Interviewer: The target is a response regulator from Chloroflexota, possibly just one domain of it: MADAIMIVDDDRDFRTTLHEISQDEGWGVVSTEDGYQAIQLASMSPFDLVFMDIRMPGIDGVETFLKIKETLPECMVVMMTGHADQSLIKKALREGAITCLRKPVSIEQVLEIASKALPQR

The starting binder is a nanobody, numbered sequentially along its chain: EVQLVESGGGLVQPGGSLRLSCAASGVTGSIYSMGWFRQAPGKGREFVATHNLLVPGGRTNYADSVKGRFTISRDNAGNSVYLQMNSLRAEDTAVYYCLFKIDSDDPGYYVYAYWGQGTQVTVSS

Computed backbone of the complex, before any changes:
């Protein structure tokens, strides 16, 4: 019933903060630090919006995004990174990522993007 | 300040055609892509079409649901994007938004997504 946001980031404090804000806004939020787990979650449940860290242990965020796109082609994906990894940023944009944020990501950036991606209630 | 203005929406019967336009002003950075999304009542915004400028020669991509019926194009100056919509169906009813992805000087963004205000398309008998 509630719209779903998935957050894929290995920064625990960031994930916790977004969960708290999402509860206040009434958004359904699922978070994980693992790109493989993110792919599995996307295969089991629809998400309208994904915030995806580019650099993660194991599978990187761009590869994770491409796999999620196979099961959720309509999902909006926003990349996040603290490093200017231009080749990965450009690859994500070529494949349809909406934008790429510089970490640390602010609450205002999340709220602005979510307001555009999610159904109005 | 970048501003996008959509136009060309309206009421049309099934099987009809519309042409949407989106004009950008205030662009000071490189445009990476131009495209269209749509939002039906009770849903999030969904991808419709894009003209990707990060690929040499450019590349267009379409959602499966509109492929063969919709055509994205841009003007020679590169600051306007169009969506020709043919063979319209009831499920195409939505607010259509243009989206430009532009190089950003903002410290919070590597690329900024600029959205238009939206134009309503209604396909109804």
């Amino acid at each position: 019933m509630a719209d779903a946001i998935m957050i894929v980031d290995d920064d625990r404090d960031f994930r916790t903060t977004l969960h708290e804000i999402s509860q206040d806004e009434g958004w359904g939020v699922v978070s994980t630090e693992d790109g493989y787990q993110a792919i599995q979650l996307a295969s089991m449940s629809p998400f309208d919006l994904v915030f995806m860290d580019i650099r993660m242990p194991g599978i990187d965020g761009v590869e994770t995004f491409l796999k999620i796109k196979e099961t959720l082609p309509e999902c909006m994906v926003v990349m996040m990174t603290g490093h200017a990894d231009q080749s990965l940023i450009k690859k994500a944009l070529r494949e349809g990522a909406i934008t790429c944020l510089r970490k640390p990501v602010s609450i205002e950036q999340v709220l602005e993007i979510a307001s555009k991606a999610l159904p109005q209630r | 300040e970048v501003q996008l203005v959509e136009s060309g929406g309206g009421l049309v019967q099934p099987g009809g055609s519309l042409r949407l336009s989106c004009a950008a002003s205030g662009v000071t950075g490189s445009i990476y892509s131009m495209g269209w999304f749509r939002q039906a009542p009770g849903k999030g915004r969904e991808f419709v079409a894009t003209h990707n400028l990060l690929v040499p020669g450019g590349r267009t991509n379409y959602a499966d649901s509109v492929k063969g019926r919709f055509t994205i194009s841009r003007d020679n100056a590169g600051n306007s994007v169009y969506l020709q919509m043919n063979s319209l169906r009831a499920e195409d009813t939505a607010v259509y938004y243009c989206l430009f992805k532009i190089d950003s000087d903002d410290p919070g963004y590597y690329v900024y997504a600029y959205w238009g205000q939206g134009t309503q398309v209604t396909v109804s008998s």

Where do they meet?

Designer: The binder's CDR3 runs along the target strand carrying C100, L101 and R102. CDR1 and CDR2 meet the target helix bearing L93 and R94, while framework residues cover the target's M76, I98 and K116. All structures and effects on binding here are a model's predictions, presumably reasonable but never measured.

Interviewer: Each step modifies the incumbent, the best design so far. What does S33R do in the binder's CDR1?

Designer: It is predicted to weaken binding greatly. Serine makes no lasting target contact, and with arginine the complex cannot be modelled reliably. A long, charged side chain may not fit there.

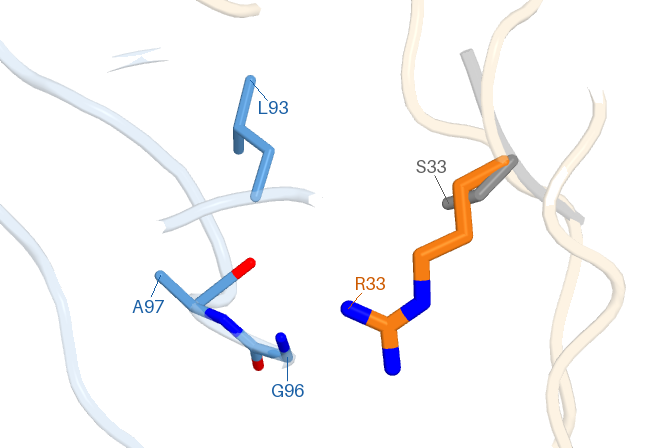
S33R overlaid on the earlier pose near target L93, G96 and A97, with the old side chain gray, the new one orange and target residues blue. Throughout, dashed lines are the polar contacts of just the one model drawn; the description keeps to bonds found in a majority of the models.

Interviewer: And Y109N, in CDR3?

Designer: Predicted affinity decreases sharply. The tyrosine rests against the target's L101 and Q109, whereas the asparagine variant finds no dependable placement. The smaller, polar side chain probably cannot replace the ring's packing.

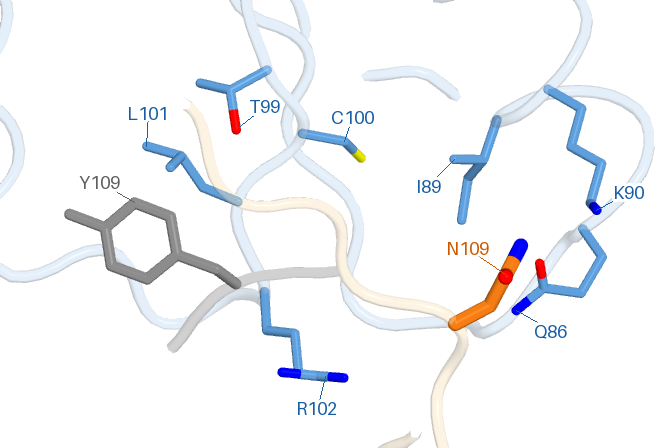
Y109N overlaid on the earlier pose near target C100, L101 and R102.

Interviewer: What about S33R+Y112K?

Designer: The pair ranks far lower. The binder's Y112, in CDR3, normally hydrogen-bonds to target E112, but this variant's position is uncertain. S33R alone does similar damage, so we learn little about the lysine.

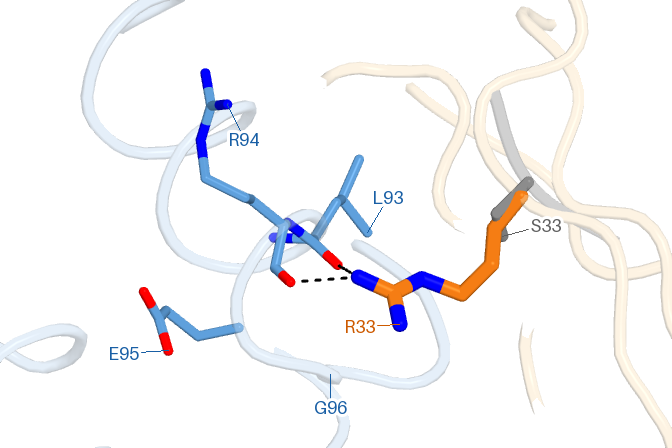
S33R beside target L93, R94, E95 and G96.

Interviewer: How does K101D+Y110W fare, with both substitutions in CDR3?

Designer: It is computed to be favorable and becomes the incumbent. The binder's K101 bonds to the backbone of target A97 and touches I98, while aspartate only grazes that area. Tryptophan keeps the tyrosine's backbone pairing with target C100 and much of its nest among T81, A84 and I89, but hydrogen-bonds to the backbone of T81 instead of H83. Binder R59 also gains a salt bridge to target E95. Neither substitution can be credited separately.

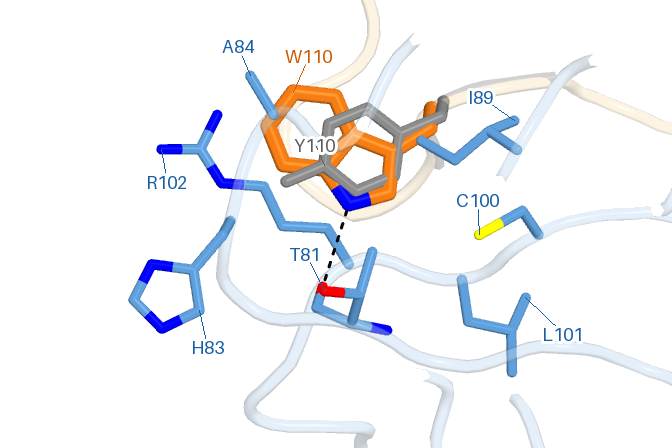
Y110W among target T81, H83, A84, I89 and C100.

Interviewer: What happens with L54Q in CDR2?

Designer: It ranks much lower. Leucine lies against the target's K90, L93 and R94, and glutamine leaves no trustworthy model of the complex. That patch, a leucine flanked by the carbon stems of basic residues, seems to prefer a nonpolar partner.

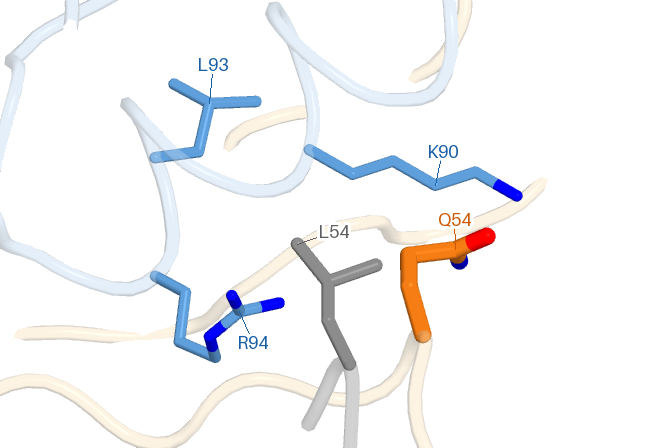
L54Q beside target K90, L93 and R94.

Interviewer: And the charge reversal R59E, also in CDR2?

Designer: Predicted affinity increases, and the substitution is kept. The salt bridge switches from target E95 to its neighbor R94, while binder N52 loses a hydrogen bond to the backbone of target L93. An acid plausibly suits this helix because both K90 and R94 are positive.

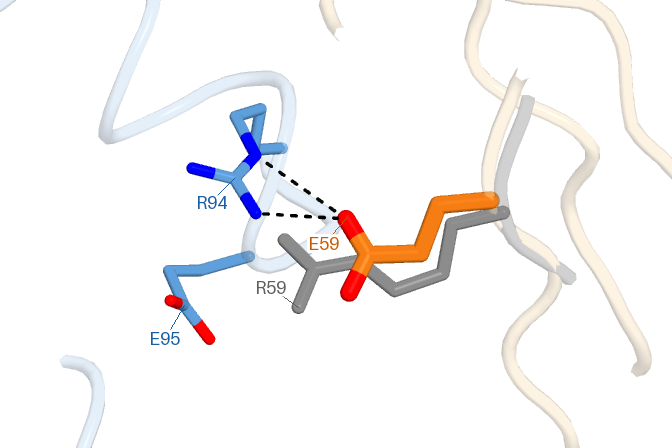
R59E with target R94 and E95.

Interviewer: Does Y32F in CDR1 change anything?

Designer: It ranks about level, so the incumbent stays. Both rings lean on target L93, suggesting that the hydroxyl contributes little.

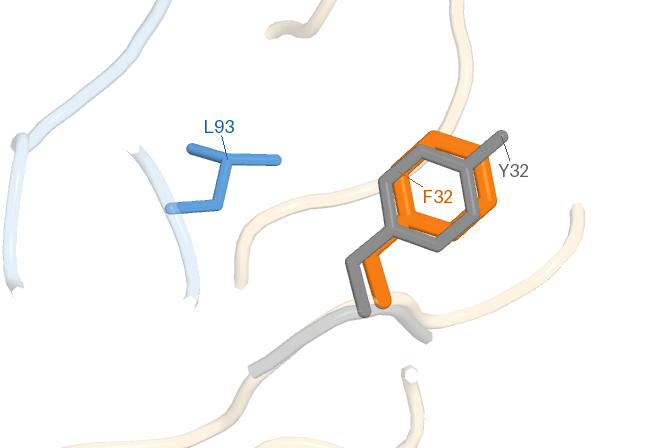
Y32F beside target L93.

Interviewer: What about W110L?

Designer: Predicted affinity is essentially unchanged, and tryptophan stays. Leucine retains the backbone pairing with target C100 and touches L101 and R102, but gives up the contacts around T81 and I89. New hydrogen bonds elsewhere, from binder N52 and N61 to the target's K90 backbone and E95, might compensate.

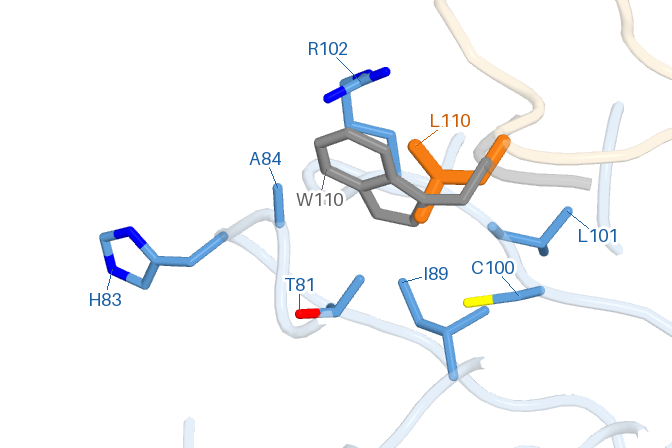
W110L among target T81, I89, C100, L101 and R102.

Interviewer: And Y109G?

Designer: That is computed to be strongly unfavorable. In the incumbent, this tyrosine touches target L101 and Q109 and hydrogen-bonds to E112. Glycine removes the side chain and may loosen the loop, and no reliable binding arrangement emerges.

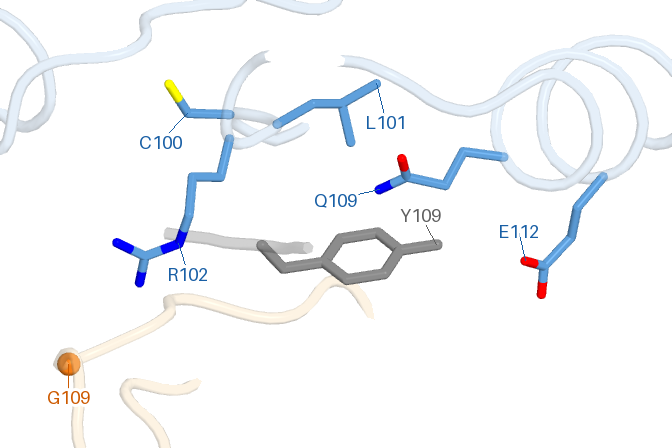
Y109G overlaid on the earlier pose near target L101, Q109 and E112.

Interviewer: How does Y32Q+V55I compare?

Designer: It ranks lower. Glutamine merely brushes target K90 and L93, where the ring sits firmly on L93. In CDR2, isoleucine fails to keep valine's contact with target R94. Framework contacts with target M76 and K116 also slip, despite new contacts elsewhere. Either substitution could be responsible.

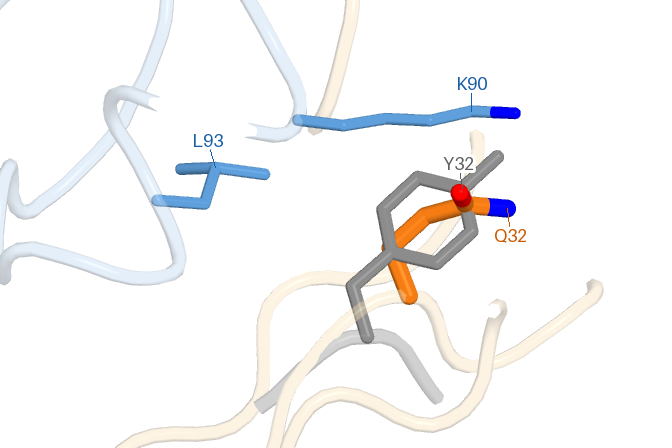
Y32Q beside target K90 and L93.

Interviewer: What about L99Y+W110F, both in CDR3?

Designer: Together they are predicted to weaken binding. Tyrosine touches target I98, as leucine does. Phenylalanine occupies much the same pocket as tryptophan but cannot hydrogen-bond to the backbone of target T81. That might matter, although the two effects are not separated here.

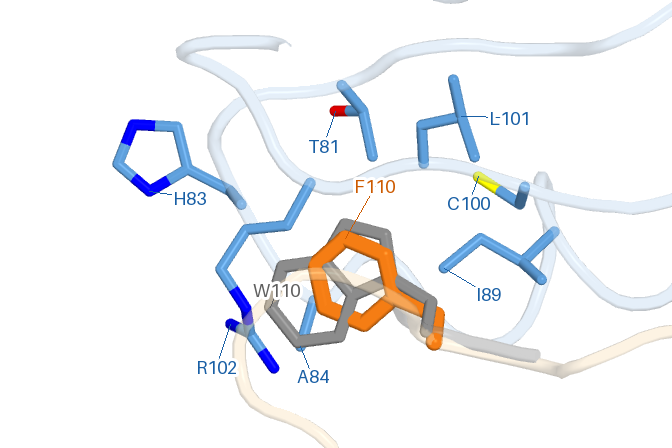
W110F among target T81, H83, A84, I89 and C100.

Interviewer: And Y112K on its own?

Designer: It is predicted to strengthen binding greatly, making a new incumbent. The contacts do not explain why: the hydrogen bond to target E112 disappears, and lysine only skims target T99. Attraction to E112 at a distance is conceivable, but no salt bridge appears. The earlier result for S33R+Y112K now looks attributable to the arginine.

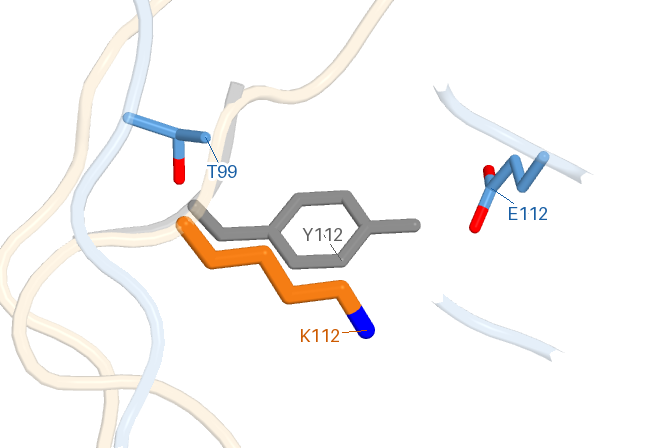
Y112K near target T99 and E112.

Interviewer: How does Y109N do on this background?

Designer: Again it ranks far lower. This time there is a model to inspect, and asparagine makes only glancing contact with target C100, L101, R102 and Q109. That supports the idea that the tyrosine's packing on L101 and Q109 matters.

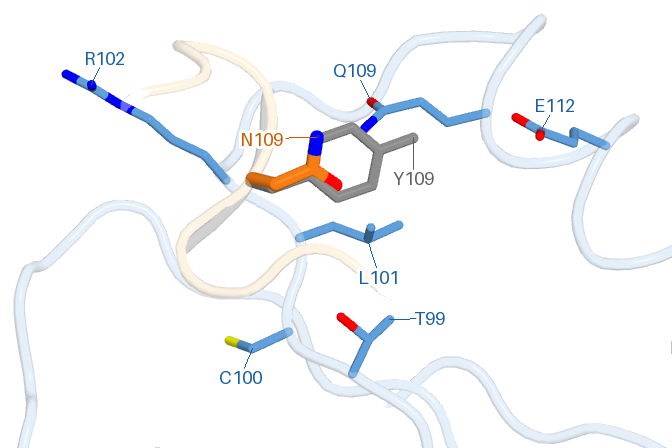
Y109N near target C100, L101, R102 and Q109.

Interviewer: What does P107D do in CDR3?

Designer: Predicted affinity decreases. Both residues hydrogen-bond through their backbone to target R102, so the contacts offer no explanation. Aspartate forms no salt bridge with that arginine, and proline's rigidity may help shape the loop.

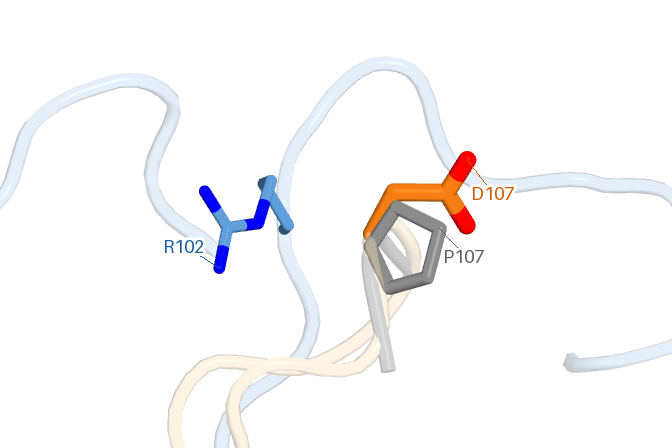
P107D beside target R102.

Interviewer: And W110F alone?

Designer: It is computed to be unfavorable. Phenylalanine keeps the pocket contacts and adds target L101, but loses the hydrogen bond to T81's backbone. Leucine also lacks that bond and ranks level on an earlier incumbent, so neither the bond nor size alone explains this position.

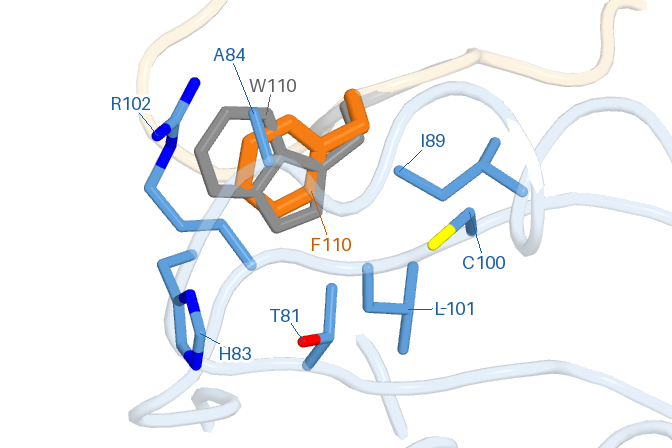
W110F among target T81, A84, I89, C100 and L101.

Interviewer: What about Y32K?

Designer: It is predicted to weaken binding. Tyrosine now covers target K90 and L93, whereas lysine hardly reaches L93. Losing the ring probably costs packing, and a positive charge near K90 may add to the penalty.

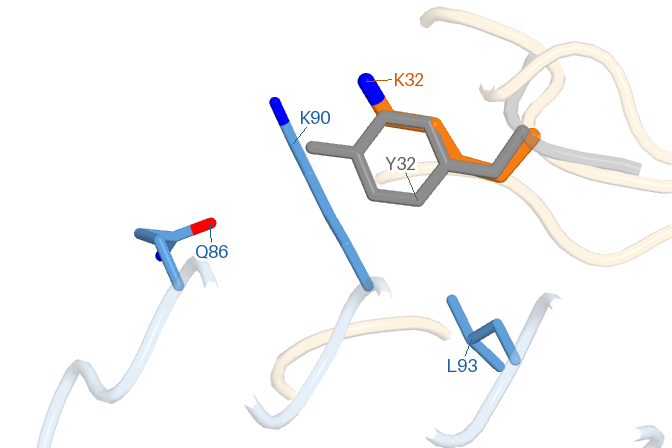
Y32K near target Q86, K90 and L93.

Interviewer: And Y32F+Y109H?

Designer: The combination ranks lower. Phenylalanine holds target L93 but loses K90. Histidine makes a backbone hydrogen bond to target R102 but gives up the contacts with L101 and Q109, and binder P107 loses its own bond to R102. Y32F alone is neutral on an earlier incumbent, so histidine is the likelier cause.

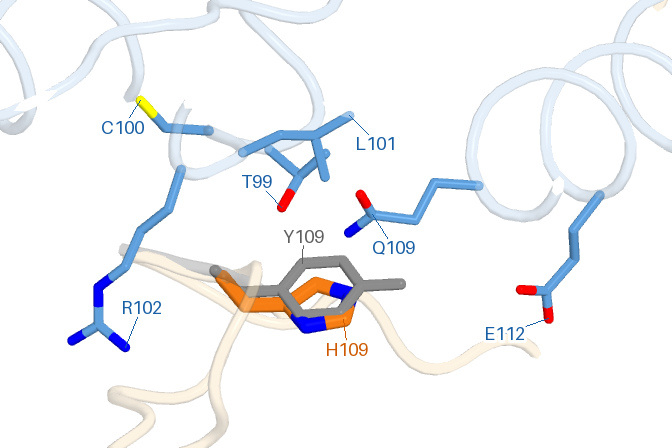
Y109H near target L101, R102 and Q109.

Interviewer: Which design comes out best overall?

Designer: The one carrying R59E+K101D+Y110W+Y112K. It ranks far above the start, with a confidently predicted interface. Its sequence is: EVQLVESGGGLVQPGGSLRLSCAASGVTGSIYSMGWFRQAPGKGREFVATHNLLVPGGETNYADSVKGRFTISRDNAGNSVYLQMNSLRAEDTAVYYCLFDIDSDDPGYWVKAYWGQGTQVTVSS

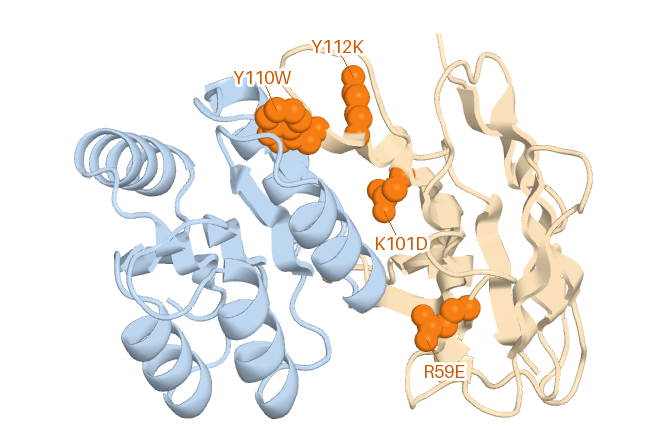
The final complex, with the target pale blue, the binder pale orange and the side chains of R59E, K101D, Y110W and Y112K as orange spheres.

Interviewer: So what does this target want from a binder?

Designer: The predictions favor a CDR3 that pairs its backbone with target C100 and R102, with proline at binder position 107 and tyrosine at 109 against target L101 and Q109. At binder 110, tryptophan fills the pocket by target T81, A84 and I89; leucine ranks similarly, phenylalanine lower. Lysine is strongly preferred over tyrosine at binder 112, for unclear reasons, while aspartate at 101 is supported only together with W110.

Along the target's K90, L93 and R94, the models favor an aromatic ring at binder 32, leucine at 54 and glutamate at 59. Binder V55 and framework residues F37, R45 and W115 add further contacts. They argue against arginine at binder 33, lysine at 32, glutamine at 54, aspartate at 107, and small replacements for the tyrosine at 109.